Target, haloacid dehalogenase from Gammaproteobacteria: MLNQKIISPTRYAFFDVDDTVISMKSMFSFMDLYFEYYPNKVLQQQFNDKMNALIQNDTKWEIANTIYYSYFKNFSISNVNTACQKWFSKYASDKSRFYHKNVLKRLRQHQSEGAVCVFVSGSFRELLQPIANELSVKHILSINLERKDFMYTGNIIPPQTIGVGKARALTEFIEDKQADANQCFAYGDDISDIPMLEIVGNPIAVSGGRRLEAYANSLGWQVINP

Starting nanobody, numbered sequentially along the chain: QVQLQESGGGLVQAGGSLRLSCAASERDPDVLAMGWFRQGPGKEREFAAAIIFINRKTYYADSVKGRFTISRDNDKNTVYLQMNSLKPDDTAVYYCAAAGAFYILLNGFFDEIDYWGQGTQVTVSS

All structures and binding effects below were predicted by computation, and none was measured.

## Mutant 1: N55T

The N55T mutant's predicted grip on the target was tighter than the starting design's. In CDR2, Asn55 had hydrogen-bonded to the backbone of target Glu198 and Ile199. Threonine gave up those bonds, kept a main-chain bond to target Asn182, and nestled against Ala181, Asn182 and Val200. Binder Ile52 also reached target Ile199, so closer packing may have outweighed the loss. This mutant became the template.

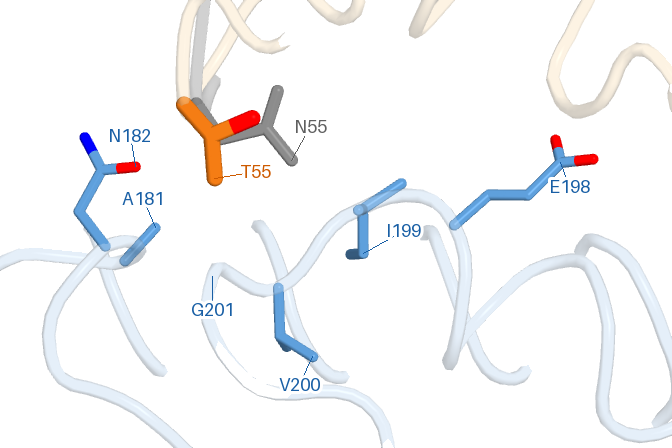
N55T near target Ala181, Asn182, Glu198, Ile199 and Val200, with the old side chain gray, the new one orange and target residues blue. In every panel, a dashed line is a polar contact in that particular model; the text counts only contacts that most of the models share.

## Mutant 2: I52K and F102H

With I52K in CDR2 and F102H in CDR3, predicted affinity fell far below the template's. Binder Ile52 had rested against target Glu198 and Ile199, while Phe102 had bonded to Glu198 through its backbone. The mutant could not be placed reliably. Both substitutions made hydrophobic positions polar, but their effects could not be separated.

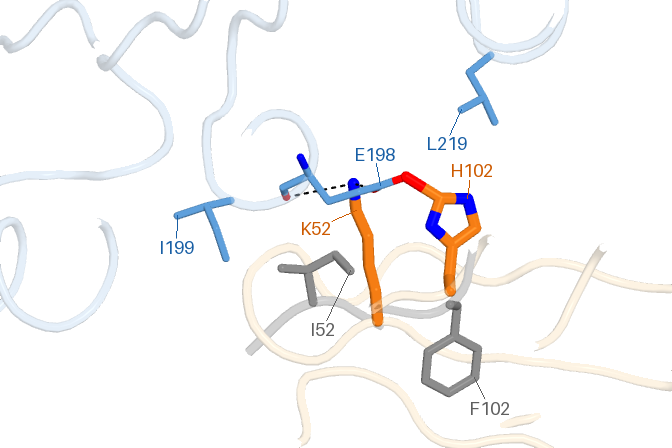
I52K and F102H with target Glu198, Ile199 and Leu219.

## Mutant 3: K57L

Placed in the template, K57L shifted predicted binding unfavorably. Lys57 of CDR2 had only grazed target Asn182, Val200, Gly201, Pro203 and Trp221, and leucine fell short of the last two. A long, charged side chain probably suited this loop edge better, though such faint contacts explained little. Lys57 stayed.

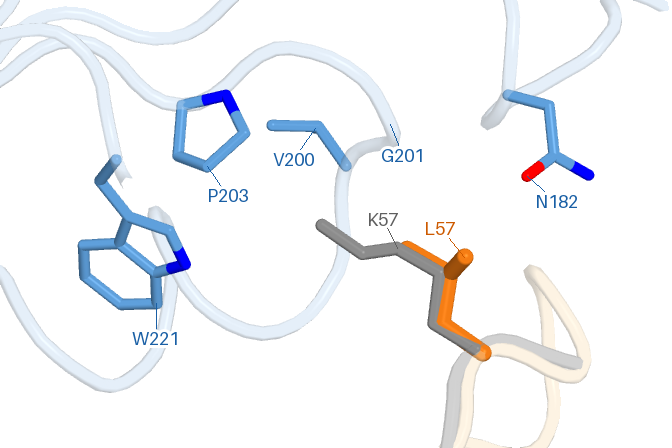
K57L beside target Asn182, Val200, Gly201, Pro203 and Trp221.

## Mutant 4: L106R

For L106R, the model indicated improved binding. Leu106 of CDR3 had lain against target Ile191 and Tyr215. Arginine lay along Tyr215 and Leu219 and hydrogen-bonded to Ser218, suggesting that this helical surface suited a flexible chain with a polar tip. Binder Ile52 lost its contact with target Ile199, and Thr55 its contact with Ala181. The substitution was carried forward.

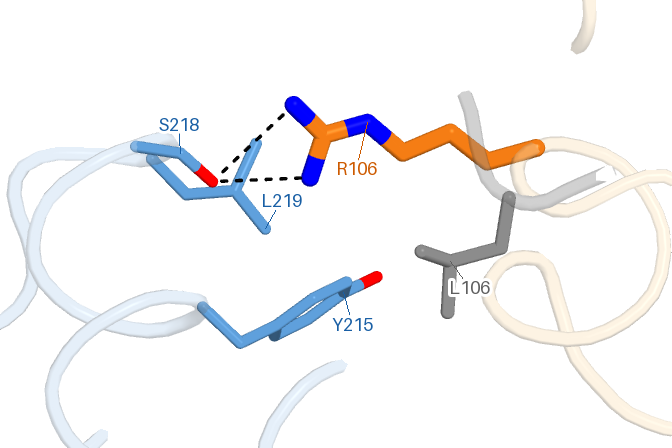
L106R with target Tyr215, Ser218 and Leu219, the old binder overlaid on the new pose.

## Mutant 5: R106H

The R106H mutant's modelled grip was much looser than the template's. Histidine still touched target Tyr215 but lost Leu219 and the bond to Ser218, perhaps because its short, rigid ring lacked arginine's reach. Binder Ile52 and Thr55 recovered their earlier contacts and Ile104 gained a backbone bond to target Glu198, while Phe102 stopped leaning on that residue. Arg106 was retained.

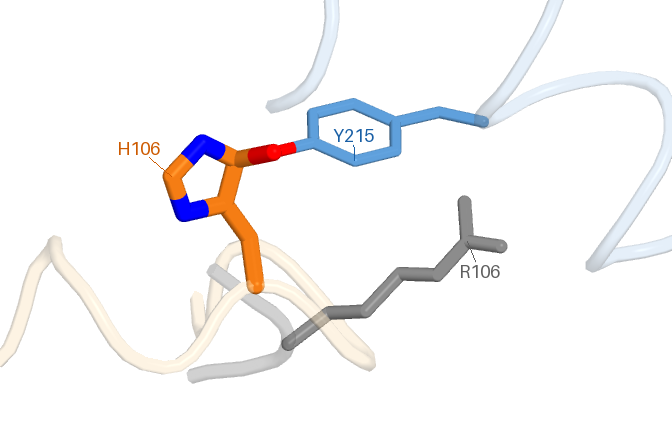
R106H against target Tyr215, the old binder overlaid on the new pose.

## Mutant 6: L32D and G100D

Computed affinity dropped sharply with L32D in CDR1 and G100D in CDR3. Binder Leu32 had covered target Ala167 and Thr171, and Gly100 had skimmed Val164 and Ala167. No dependable binding pose emerged. Burying carboxylates against this largely nonpolar helical patch was probably costly, although neither substitution was tested alone.

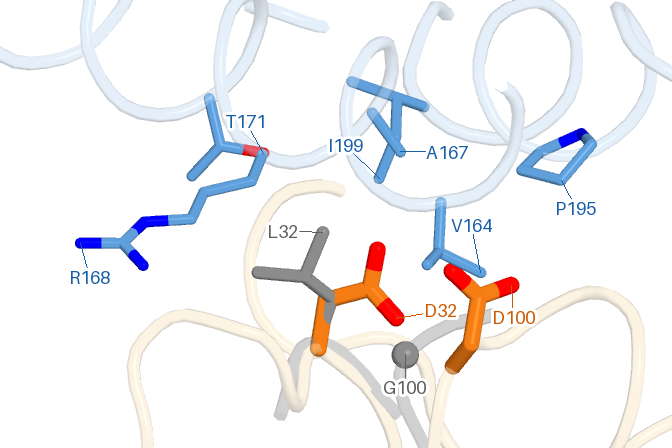
L32D and G100D overlaid on the template's pose, near target Val164, Ala167 and Thr171.

## Mutant 7: Y59I and R106Y

Introducing Y59I and R106Y moved predicted binding strongly in the unfavorable direction. Tyr59 of CDR2 had brushed target Leu219, whereas isoleucine made no lasting contact. Binder Tyr106 leaned on target Glu198 and hydrogen-bonded to it and Tyr215, abandoning arginine's contacts with Ser218 and Leu219. A ring may again have fitted poorly at 106, but Y59I could have contributed. Neither was kept.

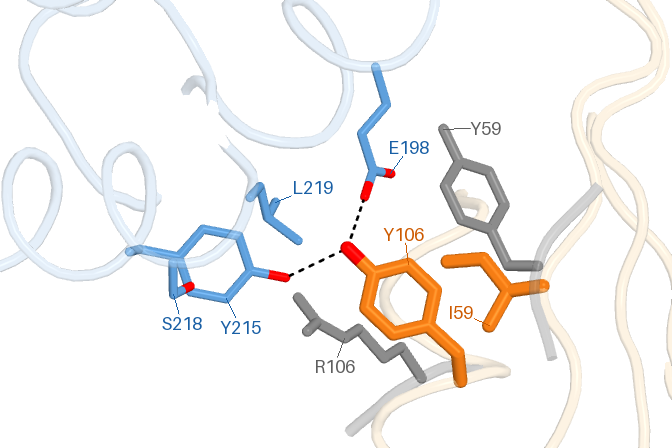
Y59I and R106Y with target Glu198, Tyr215, Ser218 and Leu219.

## Mutant 8: F102L

The model returned essentially unaltered binding for F102L. Like phenylalanine, leucine sat against target Glu198, although the backbone hydrogen bond disappeared. Binder Thr55 traded target Val200 for Ala181, and Arg106 lost its bond to Ser218. An aromatic ring thus seemed dispensable at 102. The template was unchanged.

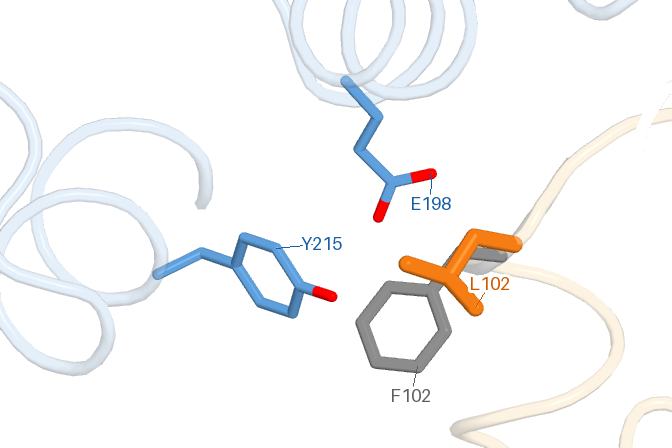
F102L near target Glu198 and Tyr215.

## Mutant 9: T55N and F102L

Together, T55N and F102L gave a tighter predicted grip than the template's. The restored binder Asn55 exchanged threonine's contacts with target Asn182, Ile199 and Val200 for hydrogen bonds to the backbone of Glu198 and Ile199. Binder Leu102 preserved both the packing and the backbone bond with Glu198. Lys57 gained a bond to the backbone of target Val200, while Arg106 lost Ser218.

Since F102L alone had been neutral, asparagine appeared to make the difference here, despite threonine's earlier advantage. The preference at 55 presumably depended on the accompanying CDR3 residues. This mutant became the template.

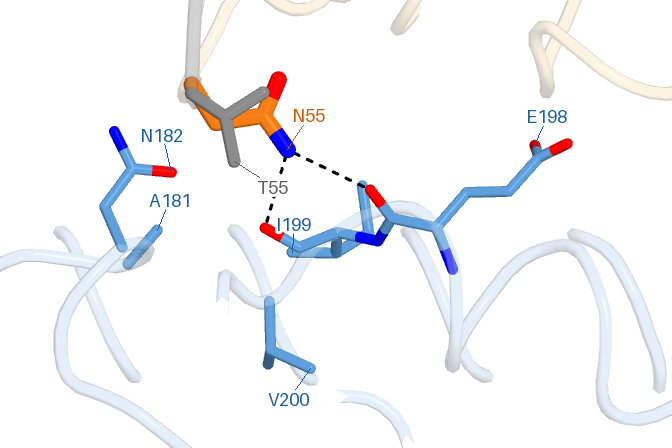
T55N beside target Asn182, Glu198, Ile199 and Val200.

## Mutant 10: P29L and D30E

Expected affinity declined with the CDR1 substitutions P29L and D30E. Binder Pro29 had pressed against target Arg168, which leucine scarcely reached. Glu30 preserved Asp30's packing and salt bridge with that arginine, and binder Arg106 regained target Leu219. Losing proline's fit or rigidity was a plausible cause, but the longer acid could not be excluded. Both were discarded.

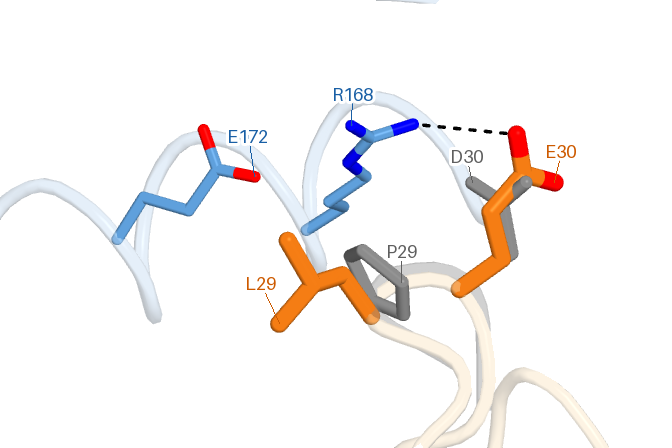
P29L and D30E near target Arg168 and Glu172.

## Mutant 11: I52L

In the template, I52L had an unfavorable effect on modelled binding. Isoleucine had touched target Glu198, and leucine added Ile199. Binder Lys57 gained a bond to the Glu198 backbone, and Arg106 formed a salt bridge with Glu198 and touched Leu219, while binder Leu32 lost target Arg168. These mostly added contacts did not explain the decline. Ile52 stayed.

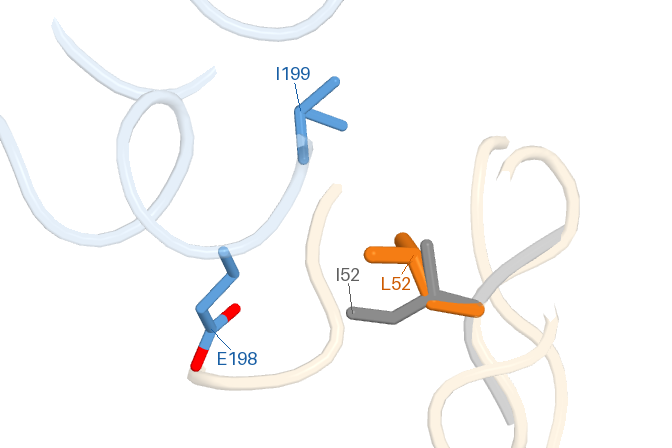
I52L against target Glu198 and Ile199.

## Mutant 12: N55L

The prediction for N55L was impaired binding. Leucine contacted target Ala181, Asn182, Ile199 and Val200 but could not replace asparagine's hydrogen bonds to the Glu198 and Ile199 backbone. Binder Lys57 also lost its bond to Val200. Packing without hydrogen bonding seemed insufficient at this helix end, and Asn55 was kept.

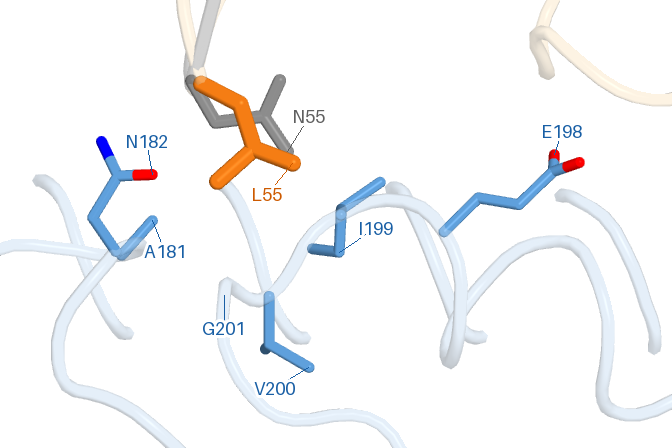
N55L among target Ala181, Asn182, Glu198, Ile199 and Val200.

## Mutant 13: L102N

The L102N mutant's computed grip was far looser than the template's. Binder Leu102 had rested on target Glu198 and bonded to it through the main chain. With asparagine, the complex had no trustworthy pose. Phenylalanine and leucine had both been tolerated, so the position probably needed hydrophobic bulk. Leu102 remained.

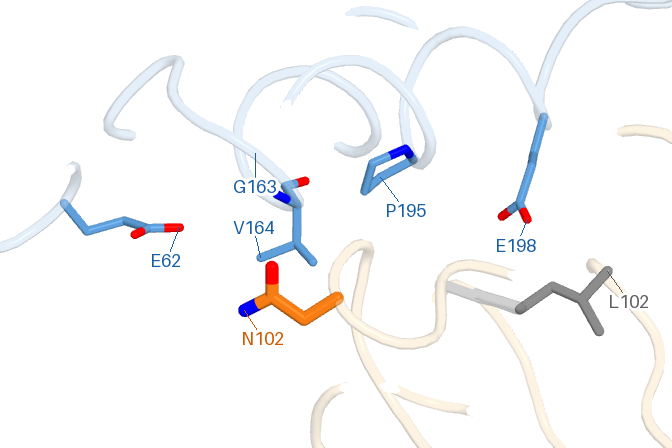
L102N overlaid on the template's pose, near target Val164, Pro195 and Glu198.

## Mutant 14: N55Q

Predicted affinity fell steeply with N55Q. Glutamine kept asparagine's hydrogen bonds to the backbone of target Glu198 and Ile199 and added contact with Asn182 and Ile199, so the contacts did not account for the loss. Its extra methylene may have strained a site better suited to short side chains. The substitution was dropped.

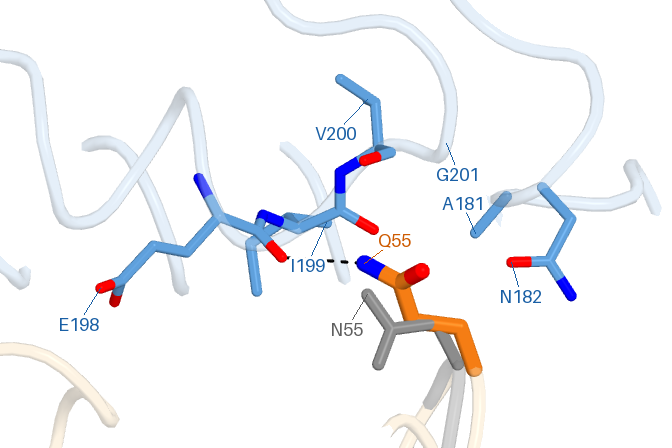
N55Q near target Asn182, Glu198 and Ile199.

## Final design and target preferences

Mutant 9 was the best design overall, with a confidently modelled interface and far better predicted binding than the start. Its net substitutions were F102L and L106R.

Final sequence: QVQLQESGGGLVQAGGSLRLSCAASERDPDVLAMGWFRQGPGKEREFAAAIIFINRKTYYADSVKGRFTISRDNDKNTVYLQMNSLKPDDTAVYYCAAAGALYILRNGFFDEIDYWGQGTQVTVSS

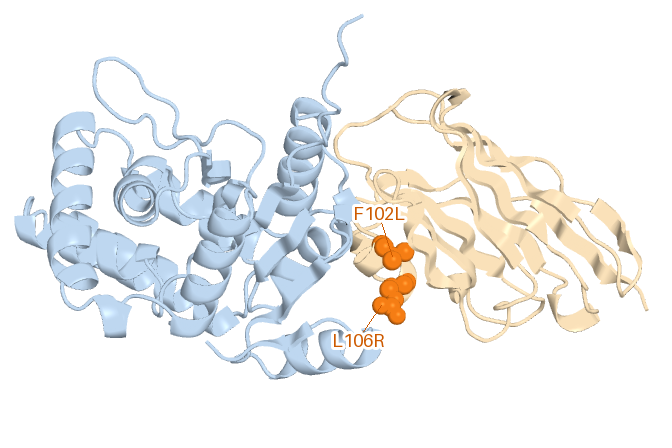
The final complex, target pale blue and binder pale orange, with the side chains of F102L and L106R as orange spheres.

The predictions favored an interface centered on target Glu198 and Ile199. There the binder did best with isoleucine at 52, a hydrophobic leucine or phenylalanine at 102, and a short polar residue at 55, ultimately asparagine. Lys57 bonded to the adjoining target loop. Arginine was preferred at 106, although it held no steady contact in the final model.

Binder Pro29, Asp30 and Leu32 engaged the target helix bearing Ala167, Arg168 and Thr171, pairing nonpolar contacts with a salt bridge. Binder Ile54, Ala101 and Tyr103, never varied, covered hydrophobic target residues including Ile174, Pro195 and Ile194, respectively.

The predictions disfavored leucine at 52, 55 or 57, glutamine at 55, asparagine at 102 and histidine at 106. They also disfavored the pairs I52K/F102H, L32D/G100D, Y59I/R106Y and P29L/D30E. Side-chain size and shape appeared to matter more than simply adding contacts.